# Minibinder variants against a PIN domain-containing protein from Gemmataceae

Target sequence: MALYLLDTTTLTLLQRRHTRVTAAVVAHATDTLGVTTVNVEEVVGGWFALLRRAKTTTQEGQAAQALADAMGLLARFAVLPTTEAALDRFDRLVKLKLNVGKMDLKMAAVALEVGATVVTNNARDFARVPGLSWEDWAV

Starting binder sequence: RMSERTIEILLEAARLFAEFWRRNFRRSRNRELFEEIKDEFKDKLKELGGDDEDIERLERLFRR

Structure prediction before any mutation:
């Protein structure tokens, strides 16, 4: 039984019913699939931003439905907190100046602390993080 | 009609979020995130024309 943490790019693809990502989630049914609080904030915040910017009733309904779908999707996964130990590791990763966004580094820090594999469609950034296991389920 | 449908969809999203939260965050470790998201739901519900009953339905979902 392995632990996988799905990043925002993978969650977005899953919400859009990407064929390979969806199949991978099903294939890992006996593993632990999780998300971090950083990814929850990014996904939820993105849909609320879209909902606030909607200019038509159709756009409002579509954005609200996407938000509901995202909530249903997130409910299927374990949510890992950003612990104090993960924040300490995040600080050390920042000092390495890896040219990786801080949100991705926070997720990576959580993954390293718990021994998880990061699932991402943006592997180039995560590949820069020393010691991190990652996979791309879209390929 | 369309606004009422969107309000119901938003309340369903809030219900799913509250269930998600109770399952994953029994402690108050991430209380700030919870309150931020609750406030986002409330603000949008009011913007869509939600009445006091709709707000009370939302509040009940988050009390648990």
């Amino acid at each position: 039984m392995a632990l996988y943490l799905l990043d925002t790019t993978t969650l977005t693809l899953l919400q859009r019913r990407h064929t390979r990502v969806t199949a991978a989630v099903v294939a890992h049914a006996t593993d632990t699939l999780g998300v971090t609080t950083v990814n929850v904030e990014e996904v939820v915040g993105g849909w609320f931003a879209l909902l606030r910017r909607a200019k038509t009733t159709t756009q409002e309904g579509q954005a609200a439905q996407a938000l509901a779908d995202a909530m249903g999707l997130l409910a299927r996964f374990a949510v890992l907190p950003t612990t104090e130990a993960a924040l300490d590791r995040f600080d050390r990763l920042v000092k390495l100046k890896l040219n990786v966004g801080k949100m991705d580094l926070k997720m990576a820090a959580v993954a390293l602390e718990v021994g998880a594999t990061v699932v991402t469609n943006n592997a180039r950034d995560f590949a820069r993080v020393p010691g991190l296991s990652w996979e791309d389920w879209a390929v | 009609r369309m606004s009422e449908r969107t309000i119901e969809i938003l309340l369903e999203a809030a219900r799913l979020f509250a269930e998600f939260w109770r399952r994953n965050f029994r402690r108050s470790r991430n209380r700030e995130l919870f309150e931020e998201i609750k406030d986002e739901f409330k603000d949008k519900l009011k913007e869509l024309g939600g009445d006091d009953e709709d707000i009370e339905r939302l509040e009940r979902l988050f009390r648990r």

All structures and effects on binding reported here were predicted by computer, not measured.

Variant 1. Bearing R23Q in its first helix, the binder was predicted to bind less strongly than the starting design. The mutation removed a positive charge, but neither sequence could be placed reliably on the target, so no contacts explained the difference.

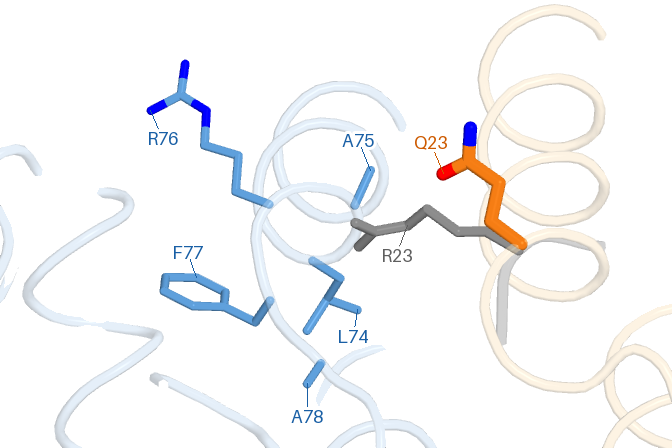
R23Q beside target residues Leu74 to Ala78, with the old side chain in gray, the new one in orange and the target in blue. Throughout, dashed lines are the polar contacts of just the one model drawn; some don't hold up in repeat predictions, and the text doesn't count them.

Variant 2. With I9M, also in the first helix, the modelled grip was looser than that of the running best, still the starting design. A branched hydrophobic side chain became a more flexible one, but the binding position remained uncertain and the cause unknown.

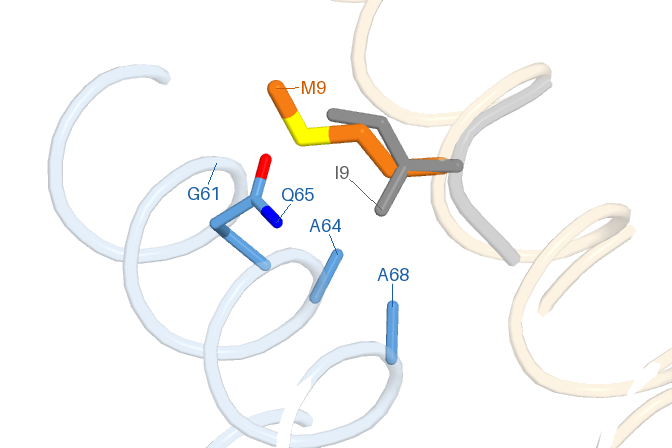
I9M with target Gly61, Ala64, Gln65 and Ala68.

Variant 3. The predicted effect of A13D/E36F on binding was a reduction. The pair added an acid to the first helix and replaced one in the second with an aromatic ring. Without a dependable complex, neither mutation could be singled out.

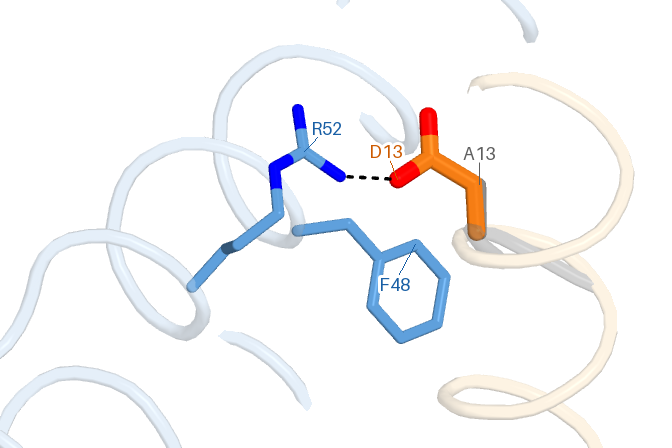
A13D with target Phe48 and Arg52, the old binder superimposed on the new pose.

Variant 4. Carrying R29E, in the loop between those helices, the binder was expected to bind more strongly, and it became the running best. The model now settled on a binding position, although the binder's Glu29 made no consistent contact with the target. The charge reversal may have acted indirectly, through the loop's shape or the overall electrostatics.

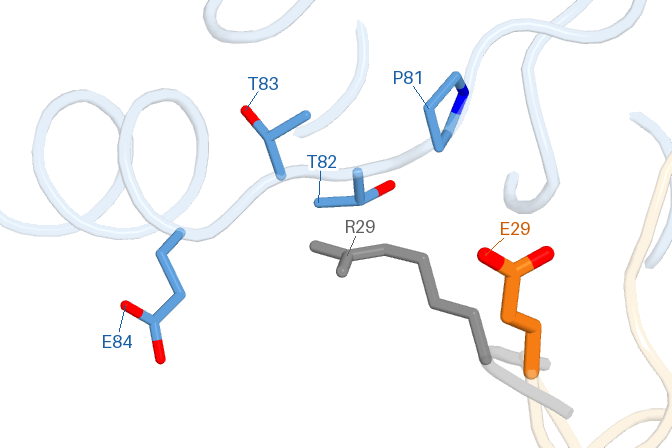
R29E with target Pro81, Thr82, Thr83 and Glu84.

Variant 5. Once L10N/A13E was made, the predicted grip was far looser than that of the running best. The binder's Leu10 had grazed target Phe48, Leu51 and Leu67, while its Ala13 had rested against Leu67 and Ala68. Afterwards no reliable complex emerged. Polar groups were probably costly to bury on this hydrophobic surface, though the two mutations were not separated.

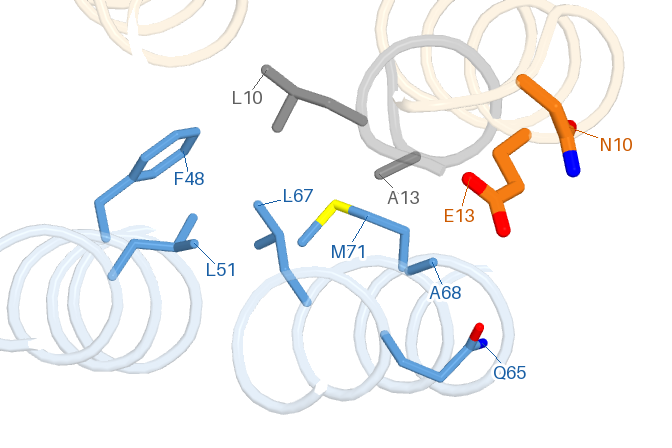
L10N/A13E superimposed on the earlier pose, with target Phe48, Leu51, Leu67, Ala68 and Met71.

Variant 6. E40W, in the second helix, reduced computed binding. The binder's Glu40 had lain against target Phe48 and formed a salt bridge with Arg52. Tryptophan could not supply that charge pairing, a plausible reason why the binder's placement became uncertain.

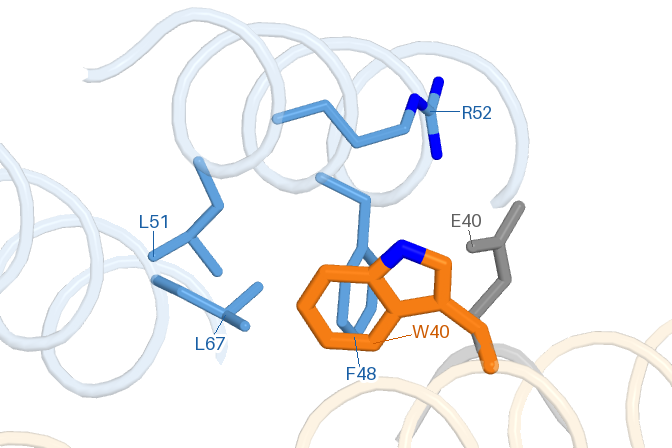
E40W superimposed on the earlier pose, with target Phe48, Leu51, Arg52 and Leu67.

Variant 7. With T6Y, the binder was predicted to bind much less strongly. Its Thr6, early in the first helix, had only brushed target Glu60, Gly61 and Ala64. Tyrosine left the complex poorly defined, perhaps because its ring was too large to sit so near the target helix.

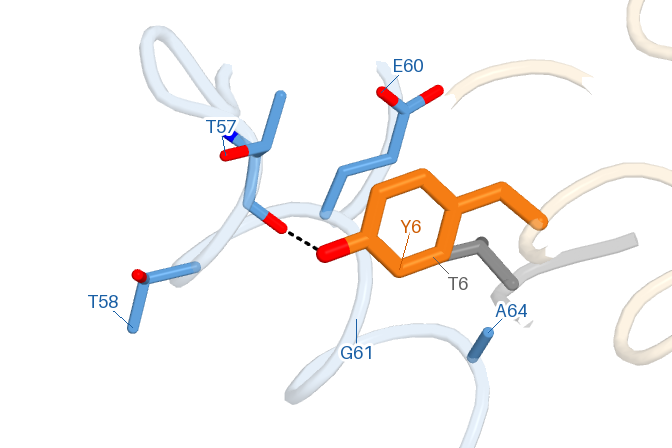
T6Y with target Thr57, Glu60, Gly61 and Ala64.

Variant 8. After L16N, the modelled grip was about as tight as that of the running best, which stayed in place. The binder's Leu16 had leaned on target Met71, whereas asparagine found no lasting partner. Elsewhere, binder Ala13 lost target Leu67, but binder Leu10 and Phe25 gained packing on target Ala64 and Pro81, respectively. These shifts may have offset one another.

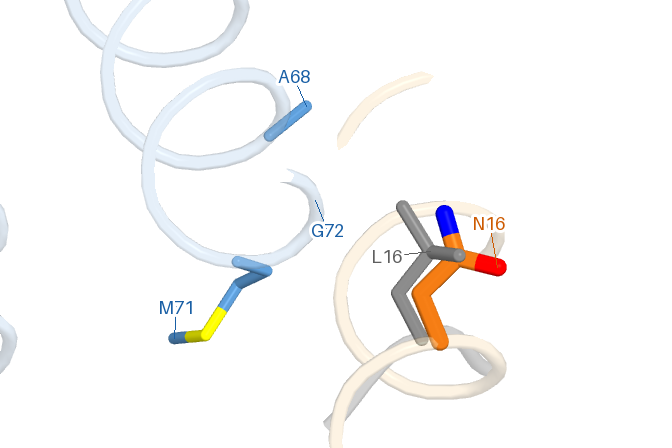
L16N with target Ala68, Met71 and Gly72.

Variant 9. The computed effect of N24I was weaker binding. At the end of the first helix, the binder's Asn24 had packed against Val79 in a target strand; with isoleucine, no trustworthy position was found. A branched side chain unable to form hydrogen bonds may have suited this strand edge poorly.

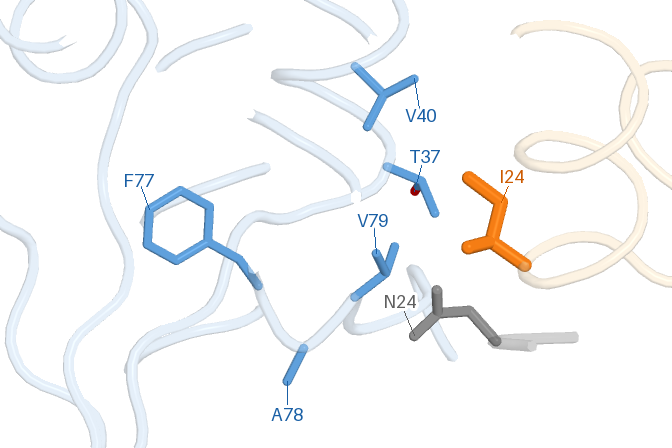
N24I with target Thr37, Val40, Phe77, Ala78 and Val79.

Variant 10. Bearing T6I, the binder was predicted to bind more strongly, and it became the running best, retaining R29E. Where threonine had made glancing contact, isoleucine packed against target Glu60 and Gly61. Binder Leu10 also settled onto target Ala64, and binder Lys44 onto Glu60. Glycine leaves a shallow hollow on a helix, which isoleucine plausibly filled without the bulk of tyrosine.

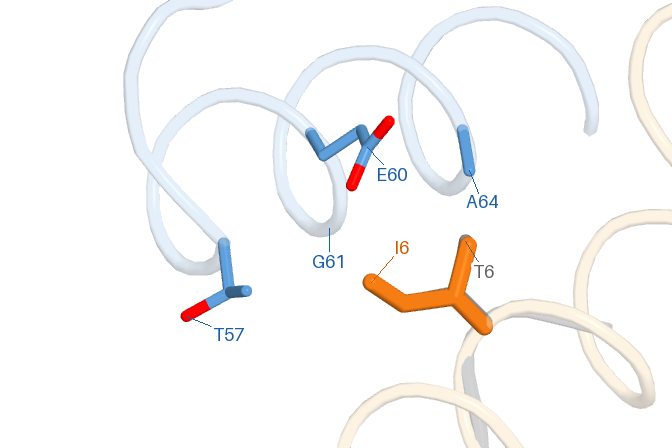
T6I with target Thr57, Glu60, Gly61 and Ala64.

Variant 11. Once L10M/F41R was made, the expected grip was far looser. The binder's Leu10 had sat on target Ala64, and its Phe41, in the second helix, on Phe48 and Leu67. The variant had no dependable pose. Putting a charge against those hydrophobic residues seemed the likelier cause, but methionine could also have contributed.

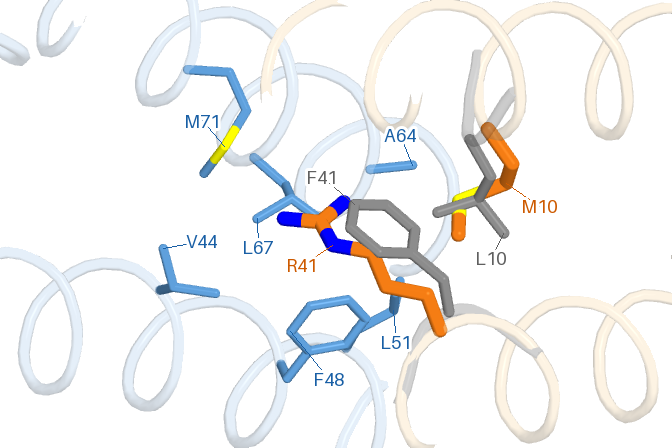
L10M/F41R superimposed on the earlier pose, with target Val44, Phe48, Leu51, Ala64, Leu67 and Met71.

Variant 12. N24H brought a large reduction in predicted binding. Like the asparagine it replaced, the binder's His24 packed on target Val79, and it added a hydrogen bond to the backbone of Phe77. Binder Leu10 lost its packing on target Ala64, while binder Glu47 was no longer close to the like charge of target Glu60. The ring may have shifted the binder, but these mixed changes did not account for so large a drop.

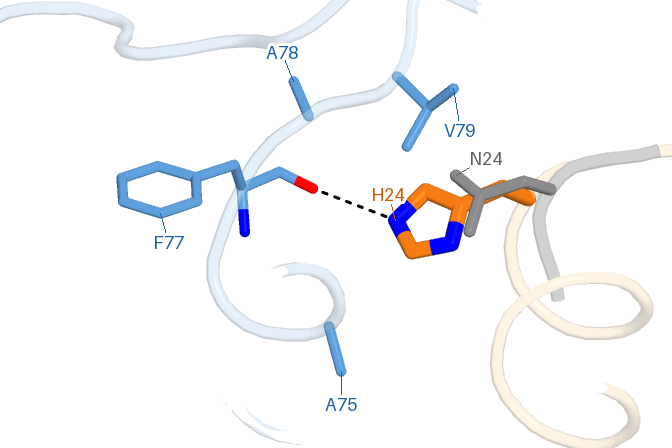
N24H with target Ala75, Phe77, Ala78 and Val79.

Variant 13. Carrying I6L/L48I, the binder was computed to bind far less strongly. Its Ile6 had packed on target Glu60 and Gly61, and its Leu48, in the second helix, had just reached Glu60. The variant could not be placed reliably. Both mutations only moved a side-chain branch, suggesting that shape mattered here, though either could have been responsible.

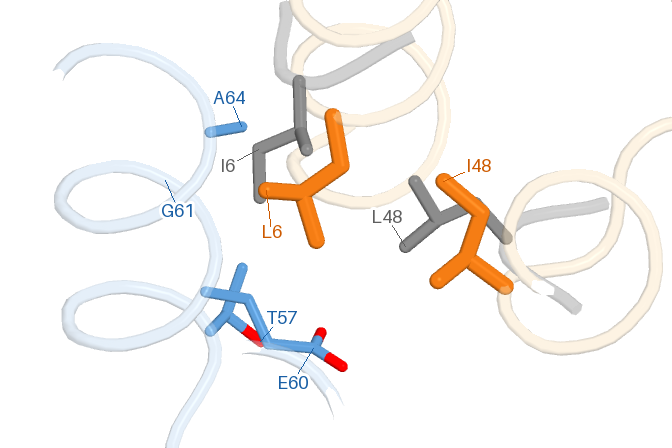
I6L/L48I with target Thr57, Glu60, Gly61 and Ala64.

Variant 14. With F17M, the predicted grip was much looser than that of the running best. The binder's Phe17, midway along the first helix, had pressed against target Met71, and its replacement left the complex uncertain. Methionine, though hydrophobic, probably could not stand in for the broad, rigid ring.

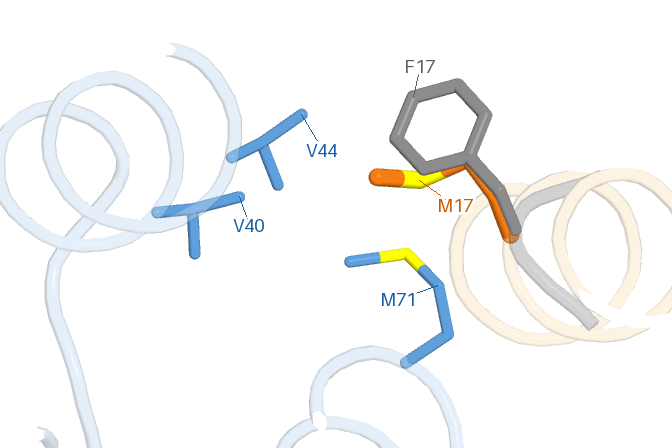
F17M with target Val40, Val44 and Met71.

Variant 15. The predicted effect of A13G/F20M was a large improvement, and both mutations joined the running best. Binder Ala13 had packed on target Leu67 and Ala68, whereas glycine only skimmed Ala68 and Met71. Binder Met20 kept the phenylalanine's contacts with target Leu74, Ala75 and Val79 but gave up Val40. Binder Ile9 gained packing on target Gln65, binder Phe25 on Pro81, and binder Asn24 formed a hydrogen bond to the backbone of Val79. Trimming the side chains may have let the first helix seat more closely, but neither mutation was tried alone.

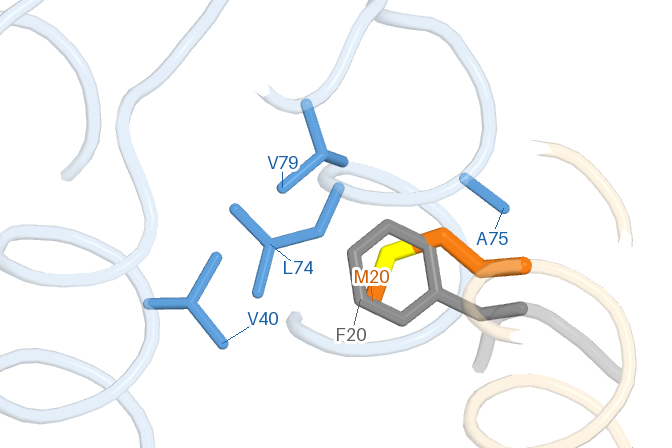
F20M with target Val40, Leu74, Ala75 and Val79.

Variant 16. Bearing N24H on this new background, the binder was again predicted to bind much less strongly. Its His24 preserved the asparagine's packing and backbone hydrogen bond with target Val79 and added contact with Ala78, so the contacts did not explain the loss. Together with the isoleucine result, this suggested a preference for a compact amide.

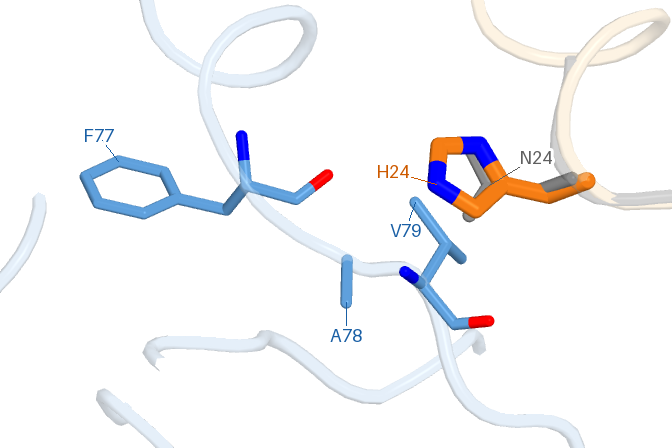
N24H with target Phe77, Ala78 and Val79.

The best design overall was variant 15, which carried T6I/A13G/F20M/R29E and was predicted to bind far more strongly than the start, with a confidently modelled interface.

Final binder sequence: RMSERIIEILLEGARLFAEMWRRNFRRSENRELFEEIKDEFKDKLKELGGDDEDIERLERLFRR

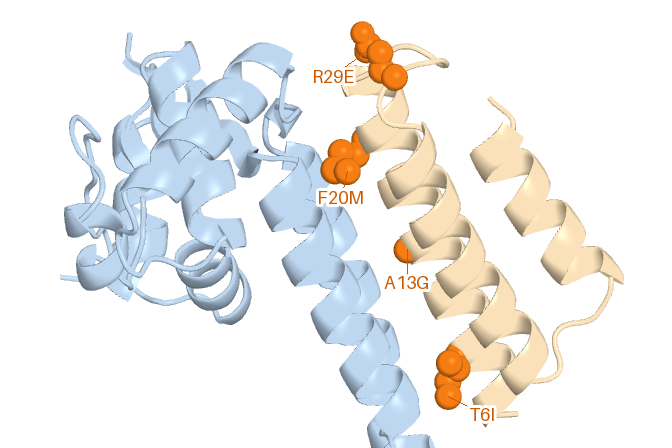
The final complex, with the target in pale blue, the binder in pale orange and side chains that differ from the start as orange spheres.

The predictions favored a binder whose first helix laid closely fitted, mostly hydrophobic side chains along the target surface from Thr57 to Val79. Binder Ile6 covered target Glu60 and Gly61, binder Ile9 and Leu10 met Ala64, and the ring of binder Phe17 rested on Met71. Glycine at binder position 13 and methionine at 20 were favored as a pair, and Asn24 supplied a hydrogen bond to the target's Val79 backbone. Beside it, binder Trp21 and Phe25 covered target Thr37, with Phe25 also reaching Val79 and Pro81, though neither was varied. Leucine at binder position 16 appeared dispensable when tested.

On the second helix, the predictions favored keeping an aromatic Phe41 against target Phe48 and Leu67, and an acidic Glu40 paired with target Arg52. Binder Lys44 formed a further salt bridge with target Glu60, and glutamate was preferred to arginine at loop position 29. Binder Glu36 and Glu47 remained near the like charges of target Glu41 and Glu60, respectively, but neither was changed on its own.

The predictions disfavored tyrosine at binder position 6, methionine at 17, isoleucine or histidine at 24, and tryptophan at 40. Polar or charged side chains at 10, 13 and 41 also looked worth avoiding, although that evidence came only from double mutations.